Our target was the biotin carboxyl carrier protein of acetyl-CoA carboxylase from Bacillaceae, the subunit that ferries biotin between the enzyme's active sites. The site on it combined a largely hydrophobic stretch near the N terminus with a patch of strands and loops bearing aromatic rings, prolines and charged side chains.

This was the target sequence: MLNSKEIIEIITYVNGSTVDEVHYEHESFVVKVKNQNLNGERNNQDSSTEQVPSIVKERGQEDISPEPVKTTPDEESKTHTVTSPMVGMFYASPSPDDAVFVNVGDHVSEETVVCVLEAMKMFNDVQADVNGEIIDILVQNGDLVEFGQPLFKVKAE

And this was the starting design, a helical minibinder of 88 residues: DNNMTEAERNEKIYLKMFRWRVEKSLKKLIKELKKYASQSPKLKKILKIIKRIQRELKKVPEPSEEYLTELQIAITFAEIILKAFIAQ

Backbone model:
Amino acid sequence: MLNSKEIIEIITYVNGSTVDEVHYEHESFVVKVKNQNLNGERNNQDSSTEQVPSIVKERGQEDISPEPVKTTPDEESKTHTVTSPMVGMFYASPSPDDAVFVNVGDHVSEETVVCVLEAMKMFNDVQADVNGEIIDILVQNGDLVEFGQPLFKVKAE
Amino acid sequence: DNNMTEAERNEKIYLKMFRWRVEKSLKKLIKELKKYASQSPKLKKILKIIKRIQRELKKVPEPSEEYLTELQIAITFAEIILKAFIAQ
Repeated sequence: MLNSKEIIEIITYVNGSTVDEVHYEHESFVVKVKNQNLNGERNNQDSSTEQVPSIVKERGQEDISPEPVKTTPDEESKTHTVTSPMVGMFYASPSPDDAVFVNVGDHVSEETVVCVLEAMKMFNDVQADVNGEIIDILVQNGDLVEFGQPLFKVKAE
Repeated sequence: DNNMTEAERNEKIYLKMFRWRVEKSLKKLIKELKKYASQSPKLKKILKIIKRIQRELKKVPEPSEEYLTELQIAITFAEIILKAFIAQ
């Protein structure tokens, strides 16, 4: 059985390179991984558009007249974006062995848990905070998300 | 309701999630290495190593955090080498 240290040694030997520093920081472990890229490209901003959140704000403020409530439930133009309340690792299920909390097409209510965010081995539920139908899931399991980052789009009822 | 503390339960879930991330990274890396392995004997050797890592991980029912971290380091090295090959 080949253990992980032997595997790392073999990969390092085949590469023939000197990685000056390997830095990987992960909660209770500090392991450094430093490649030749200066990280200037890691963010290629290809993922975009951190401003996304603002797009979808609900018209739902419709209702500024909030008390009278939605008397017309057929407002399909209302799109709400569920955003991350914290920095953390996104997971769509409570564990890898469990079904995901929601899929595209599922109905949610304000208190429906749609994902968990993990930081420092602590898991925090995120609720949909609206009634409606999930129309898109914008992130994947294991993605690191930032405060305010869009996670789900919901067609609000 | 207290067979385990919440912290112990969270630790177990965390390790399952970490394992899942390592497994996802292995699958992705193998898929990418296969695209280029015929063009580089070095990448072909690395592909064999990464496939072996995947098989060995499957044999361990509850890998430790240290073991998963070591595998992630190996995966990161292989990703760096692959990126350098693609960029040239």

Every structure and every effect on binding here was computed, not measured.

Trial 1 made the mutation F77L in the binder's third helix, and computed binding stayed level. The phenylalanine had rested against target Ile11 and Val22, and leucine kept both while reaching Ile10. A smaller hydrophobic side chain apparently served as well, but the starting design remained the running best.

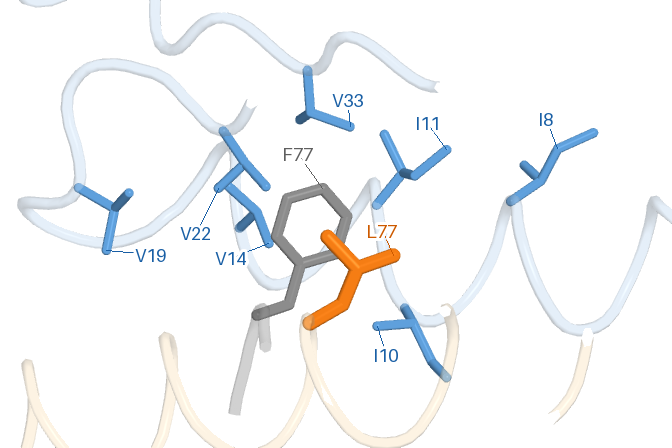
F77L is shown with the old side chain in gray, the new one in orange, and target residues including Ile10, Ile11 and Val22 in blue. Dashes in these pictures mark polar contacts in a single prediction; the description keeps to bonds found in a majority of the models.

Trial 2, E11D in the first helix, was disfavored by the calculation. Binder Glu11 had lain against target Lys121 and formed a salt bridge with it; with aspartate, the binder could not be placed reliably. The charge was unchanged, so the shorter reach was the likely problem.

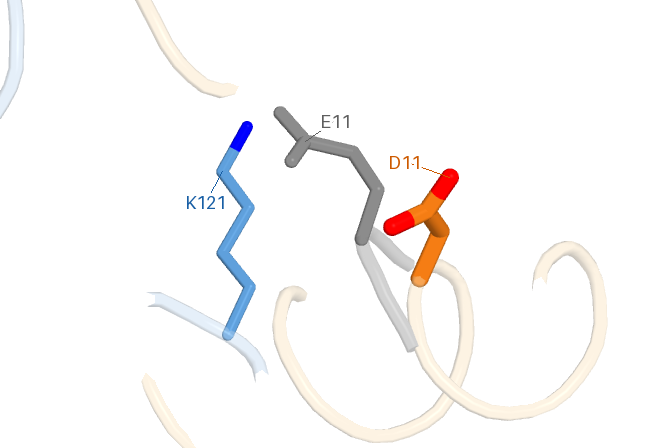
E11D is shown beside target Lys121.

Trial 3 paired M17I in the first helix with Q72L in the third, and was predicted to be damaging. Binder Met17 had nestled against target Tyr91, Ser95 and Pro96, while Gln72 only grazed target Tyr24. The mutant gave no dependable model of the complex, and the two effects could not be separated.

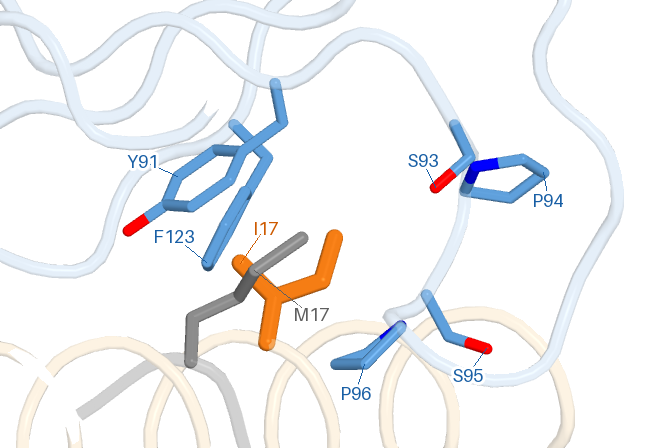
M17I is shown among target Tyr91, Ser95, Pro96 and Phe123.

In trial 4, E11W sent computed binding down. The binder's placement again became uncertain. Tryptophan could not replace the salt bridge to target Lys121, and together with the aspartate result, this suggested that the position needed both negative charge and length.

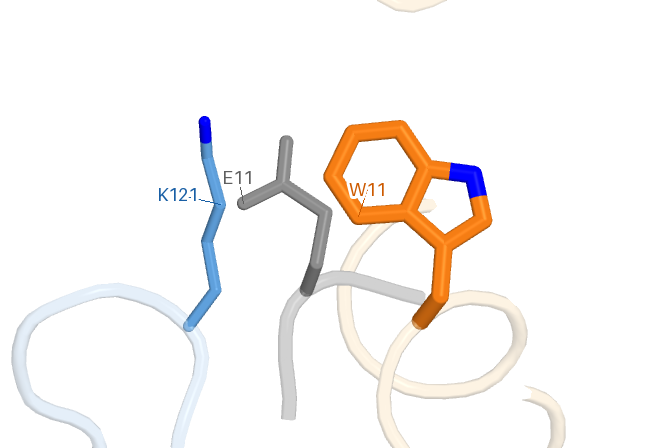
E11W is shown next to target Lys121.

Trial 5, I13L in the first helix, was predicted to be advantageous. Isoleucine had touched target Phe123, and leucine held that contact while adding target Ser95. Moving the branch one carbon away from the backbone may have improved the fit, and leucine also generally suits a helix better. This design became the running best.

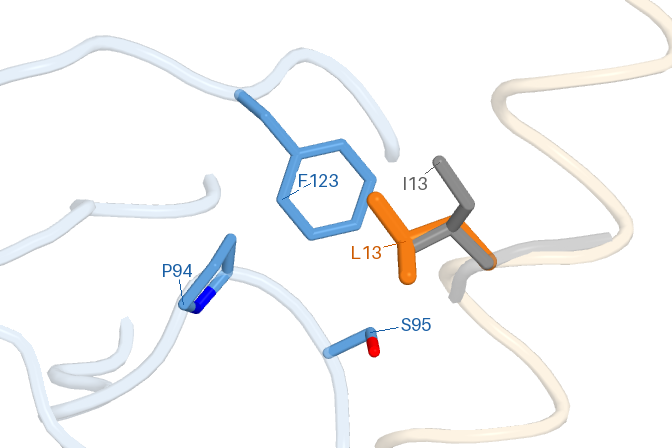
I13L is shown near target Pro94, Ser95 and Phe123, with the old binder laid onto the new pose.

Trial 6 repeated F77L on that new background, where it was predicted to be tolerated, without gain. Here phenylalanine only brushed target Ile11, whereas leucine settled against Ile11 and Val22. The closer packing did not translate into an advantage, and Phe77 stayed.

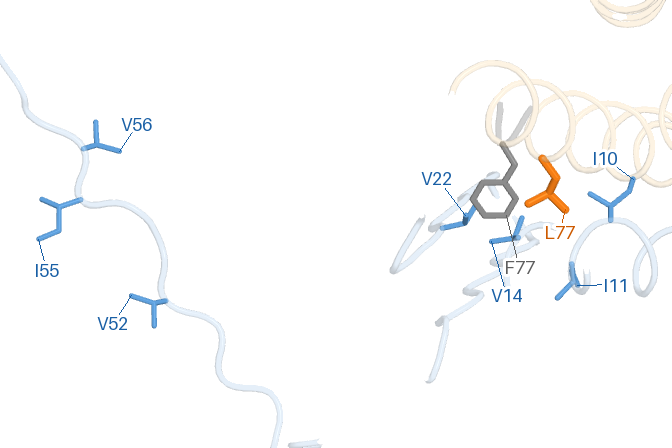
F77L is shown with target Ile11, Val22 and their neighbors.

Trial 7 combined M17F with R52K in the second helix, and computed binding went up. Binder Phe17 kept methionine's contacts with target Tyr91, Ser95, Pro96 and Phe123, and added Pro94. Meanwhile, Lys52 gave up arginine's salt bridge to target Glu6 in this model, and binder Trp20 left target Tyr91. Aromatic rings pack well against prolines and other rings, so Phe17 was the plausible contributor, though the trial did not isolate it. Both mutations were carried forward.

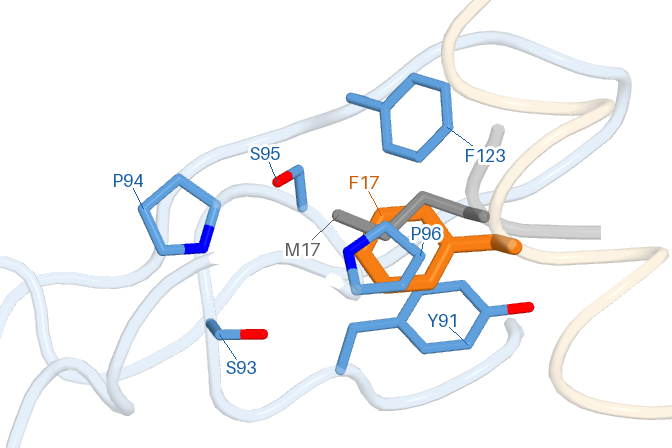
M17F is shown against target Tyr91, Pro94, Ser95, Pro96 and Phe123.

Trial 8 brought I46F in the second helix and E66D in the third, and the calculation was indifferent. Binder Phe46 found a new contact with target Val14, while position 66 stayed clear of the target. But the binder shifted, and its third helix lost contacts with target Leu2, Tyr24 and Phe29. The gain and losses may have cancelled, and neither mutation was kept.

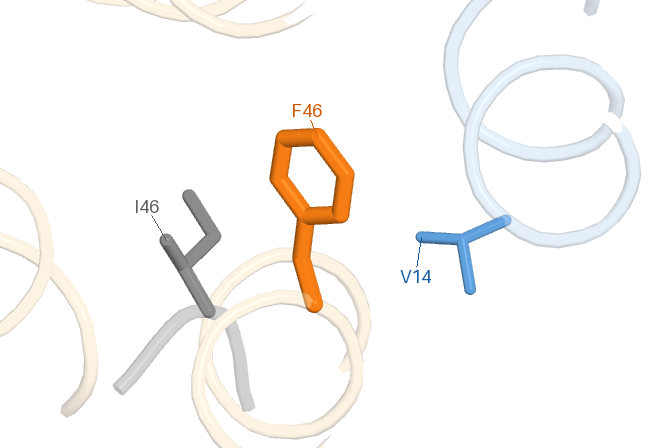
I46F is shown beside target Val14.

Trial 9, F17M with E66Q, lowered computed binding. Returning to methionine removed the contact with target Pro94, although binder Trp20 and Arg21 picked up target Tyr91 and Gly142, respectively. Position 66 had no lasting contact before or after. This again pointed toward the ring at 17, though an effect of the lost charge at 66 could not be excluded.

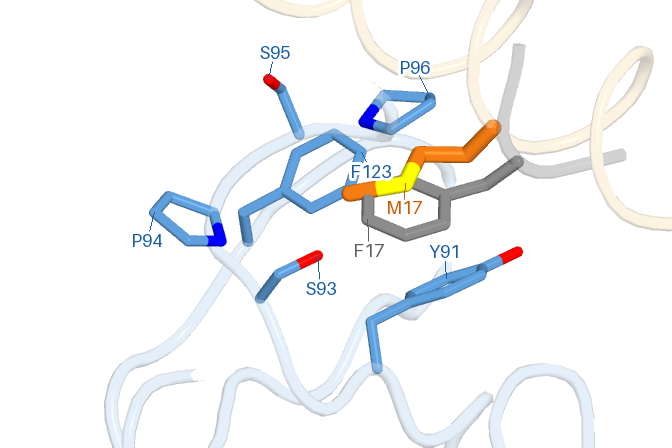
F17M is shown among target Tyr91, Pro94, Pro96 and Phe123.

Trial 10 made F17I alone, and the calculation strongly disfavored it. Phenylalanine had spanned target Tyr91, Phe123 and the loop from Pro94 to Pro96; with isoleucine, no convincing arrangement emerged. A short side chain branched near the backbone probably could not cover a surface that phenylalanine, and to a lesser degree methionine, could reach.

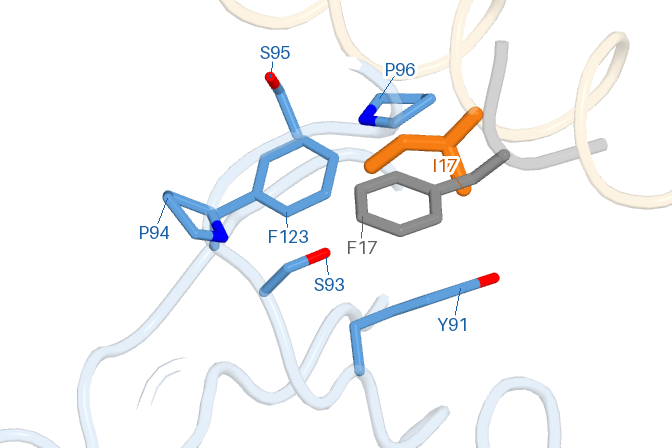
F17I is shown with target Tyr91, Phe123 and the loop from Ser93 to Pro96.

In trial 11, N10M in the first helix was predicted to be damaging. Methionine leaned on target Phe123 just as asparagine had, so the local contacts offered no explanation. Farther off, binder Thr69 and Ile73 parted from target Phe29 and Tyr24, which may have mattered more.

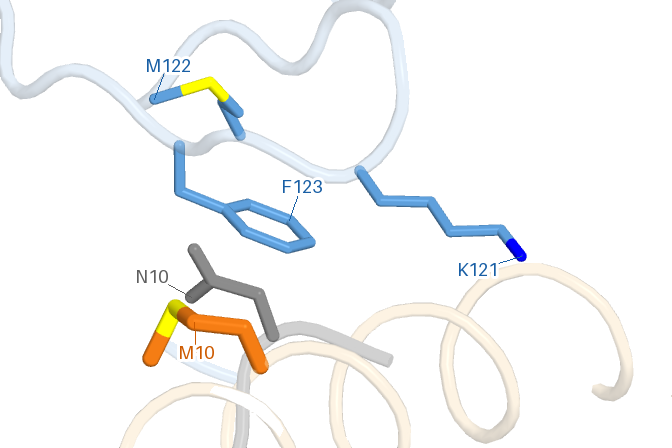
N10M is shown near target Lys121, Met122 and Phe123.

Trial 12, F77H, left computed binding about where it was. Phenylalanine had contacted target Ile11, Val22 and Val33, while the more polar histidine found no stable partner. The binder moved, bringing its Ile49 onto target Ile11 and losing contacts with target Leu2, Tyr13 and Phe29. Position 77 thus seemed forgiving, but the mutation was not adopted.

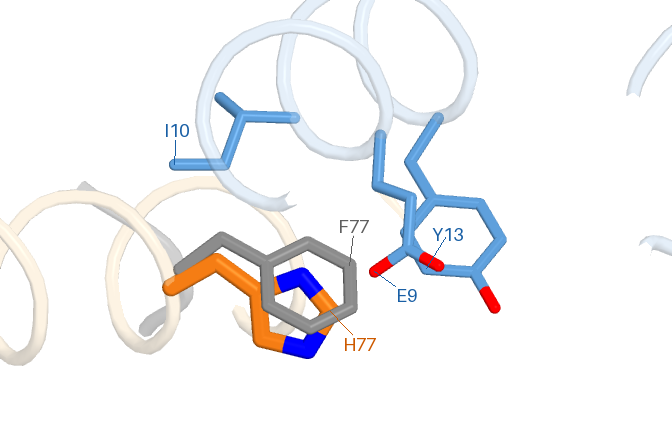
F77H is shown near target Glu9, Ile10 and Tyr13, with the old binder laid onto the new pose.

Trial 13 introduced K42G in the second helix, and it was predicted to be tolerated. The lysine had made no consistent contact, and glycine merely skimmed target Tyr13, as might be expected at the edge of an interface. The running best was unchanged.

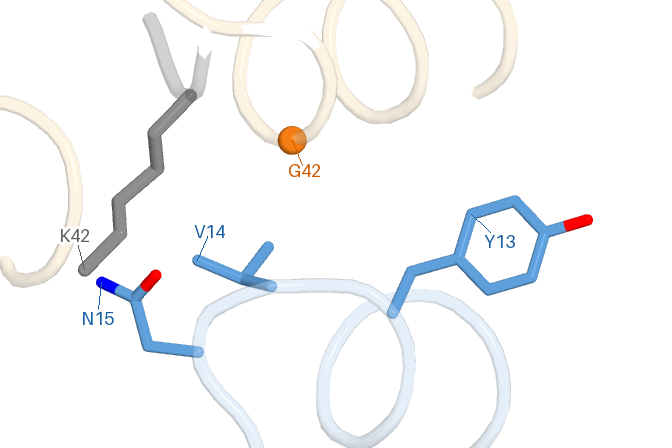
K42G is shown alongside target Tyr13, Val14 and Asn15.

Trial 14 joined Y14F in the first helix with Q72E, and the pair was favored by the calculation. Like tyrosine, binder Phe14 lay against target Glu118, Lys121 and Phe123. Position 72 did not engage the target in either form, and binder Thr69 lost target Phe29. These contacts did not explain the gain. Shedding a partly buried hydroxyl might have helped, but so might the added charge. Both mutations entered the running best.

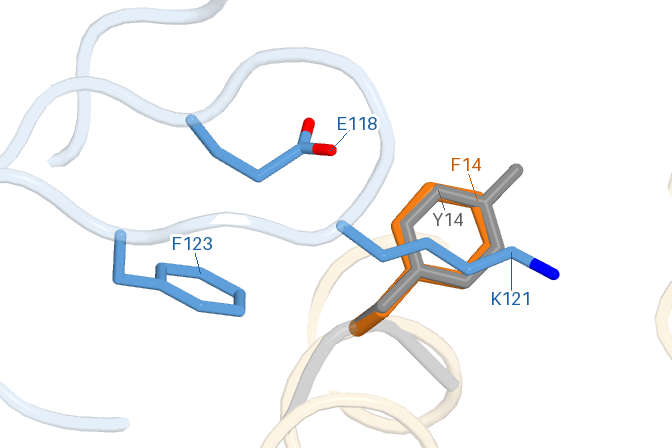
Y14F is shown against target Glu118, Lys121 and Phe123.

With F14R and F17W together in trial 15, computed binding went down. Binder Arg14 kept the same neighbors but put a positive charge close to target Lys121. Binder Trp17 traded target Pro94 for Asn141. The pose shifted, binder Glu11 lost its salt bridge to Lys121, and Trp20 left target Gly142. Either repulsion or the bulkier ring could have contributed.

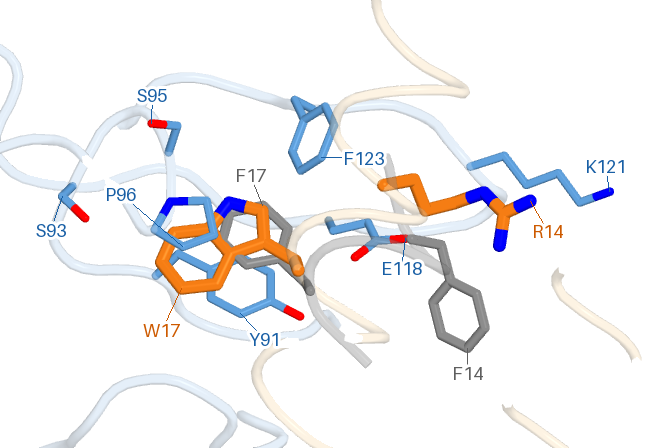
F14R and F17W are shown with target residues including Tyr91, Pro96, Glu118, Lys121 and Phe123.

Trial 16, F14R alone, was predicted to be severely damaging. Arginine again sat near target Lys121, whose salt bridge with binder Glu11 again disappeared, and binder Asn10 came off target Phe123. A new salt bridge from binder Arg21 to target Glu118 evidently did not compensate. Charge repulsion was the likely cause, and the milder loss in trial 15 suggested that Trp17 had cushioned it.

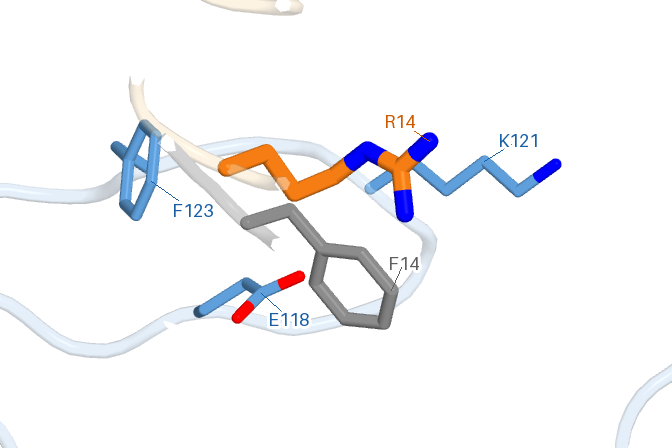
F14R is shown among target Glu118, Lys121 and Phe123.

The overall best was therefore the design from trial 14, carrying I13L, Y14F, M17F, R52K and Q72E. The calculation favored it by a wide margin over the start, and its interface was predicted with confidence.

This was its sequence: DNNMTEAERNEKLFLKFFRWRVEKSLKKLIKELKKYASQSPKLKKILKIIKKIQRELKKVPEPSEEYLTELEIAITFAEIILKAFIAQ

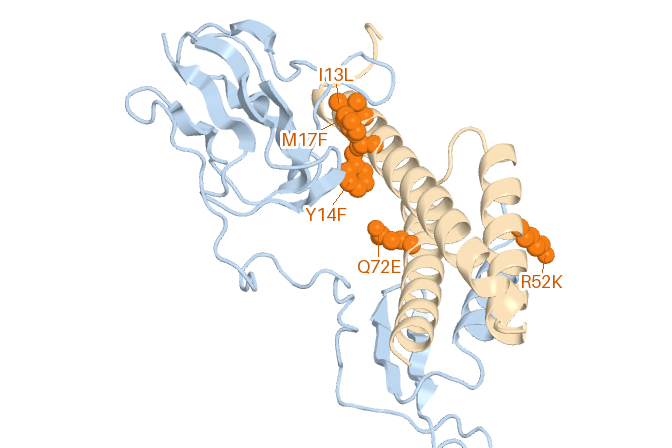
The final complex is shown with the target in pale blue, the binder in pale orange, and side chains that differ from the start as orange spheres.

So what did this target want from a binder? Above all, the predictions favored a first helix fitted to the surface around target Tyr91, Pro96 and Phe123. That meant leucine at binder position 13, an uncharged aromatic ring at 14, and phenylalanine at 17. They also favored glutamate at 11, long enough to pair with target Lys121. Binder Trp20, Arg21 and Lys24 extended this face through packing and hydrogen bonds, and Glu65 also paired with Lys121, although none of these was varied.

The second and third helices covered the target's N-terminal region, partly through hydrophobic side chains such as binder Ile49, Ile73 and Phe77, and position 77 tolerated both leucine and histidine. What the predictions argued against was shortening or removing the acid at 11, methionine in place of asparagine at 10, and especially isoleucine at 17 or a positive charge at 14, beside the target's Lys121.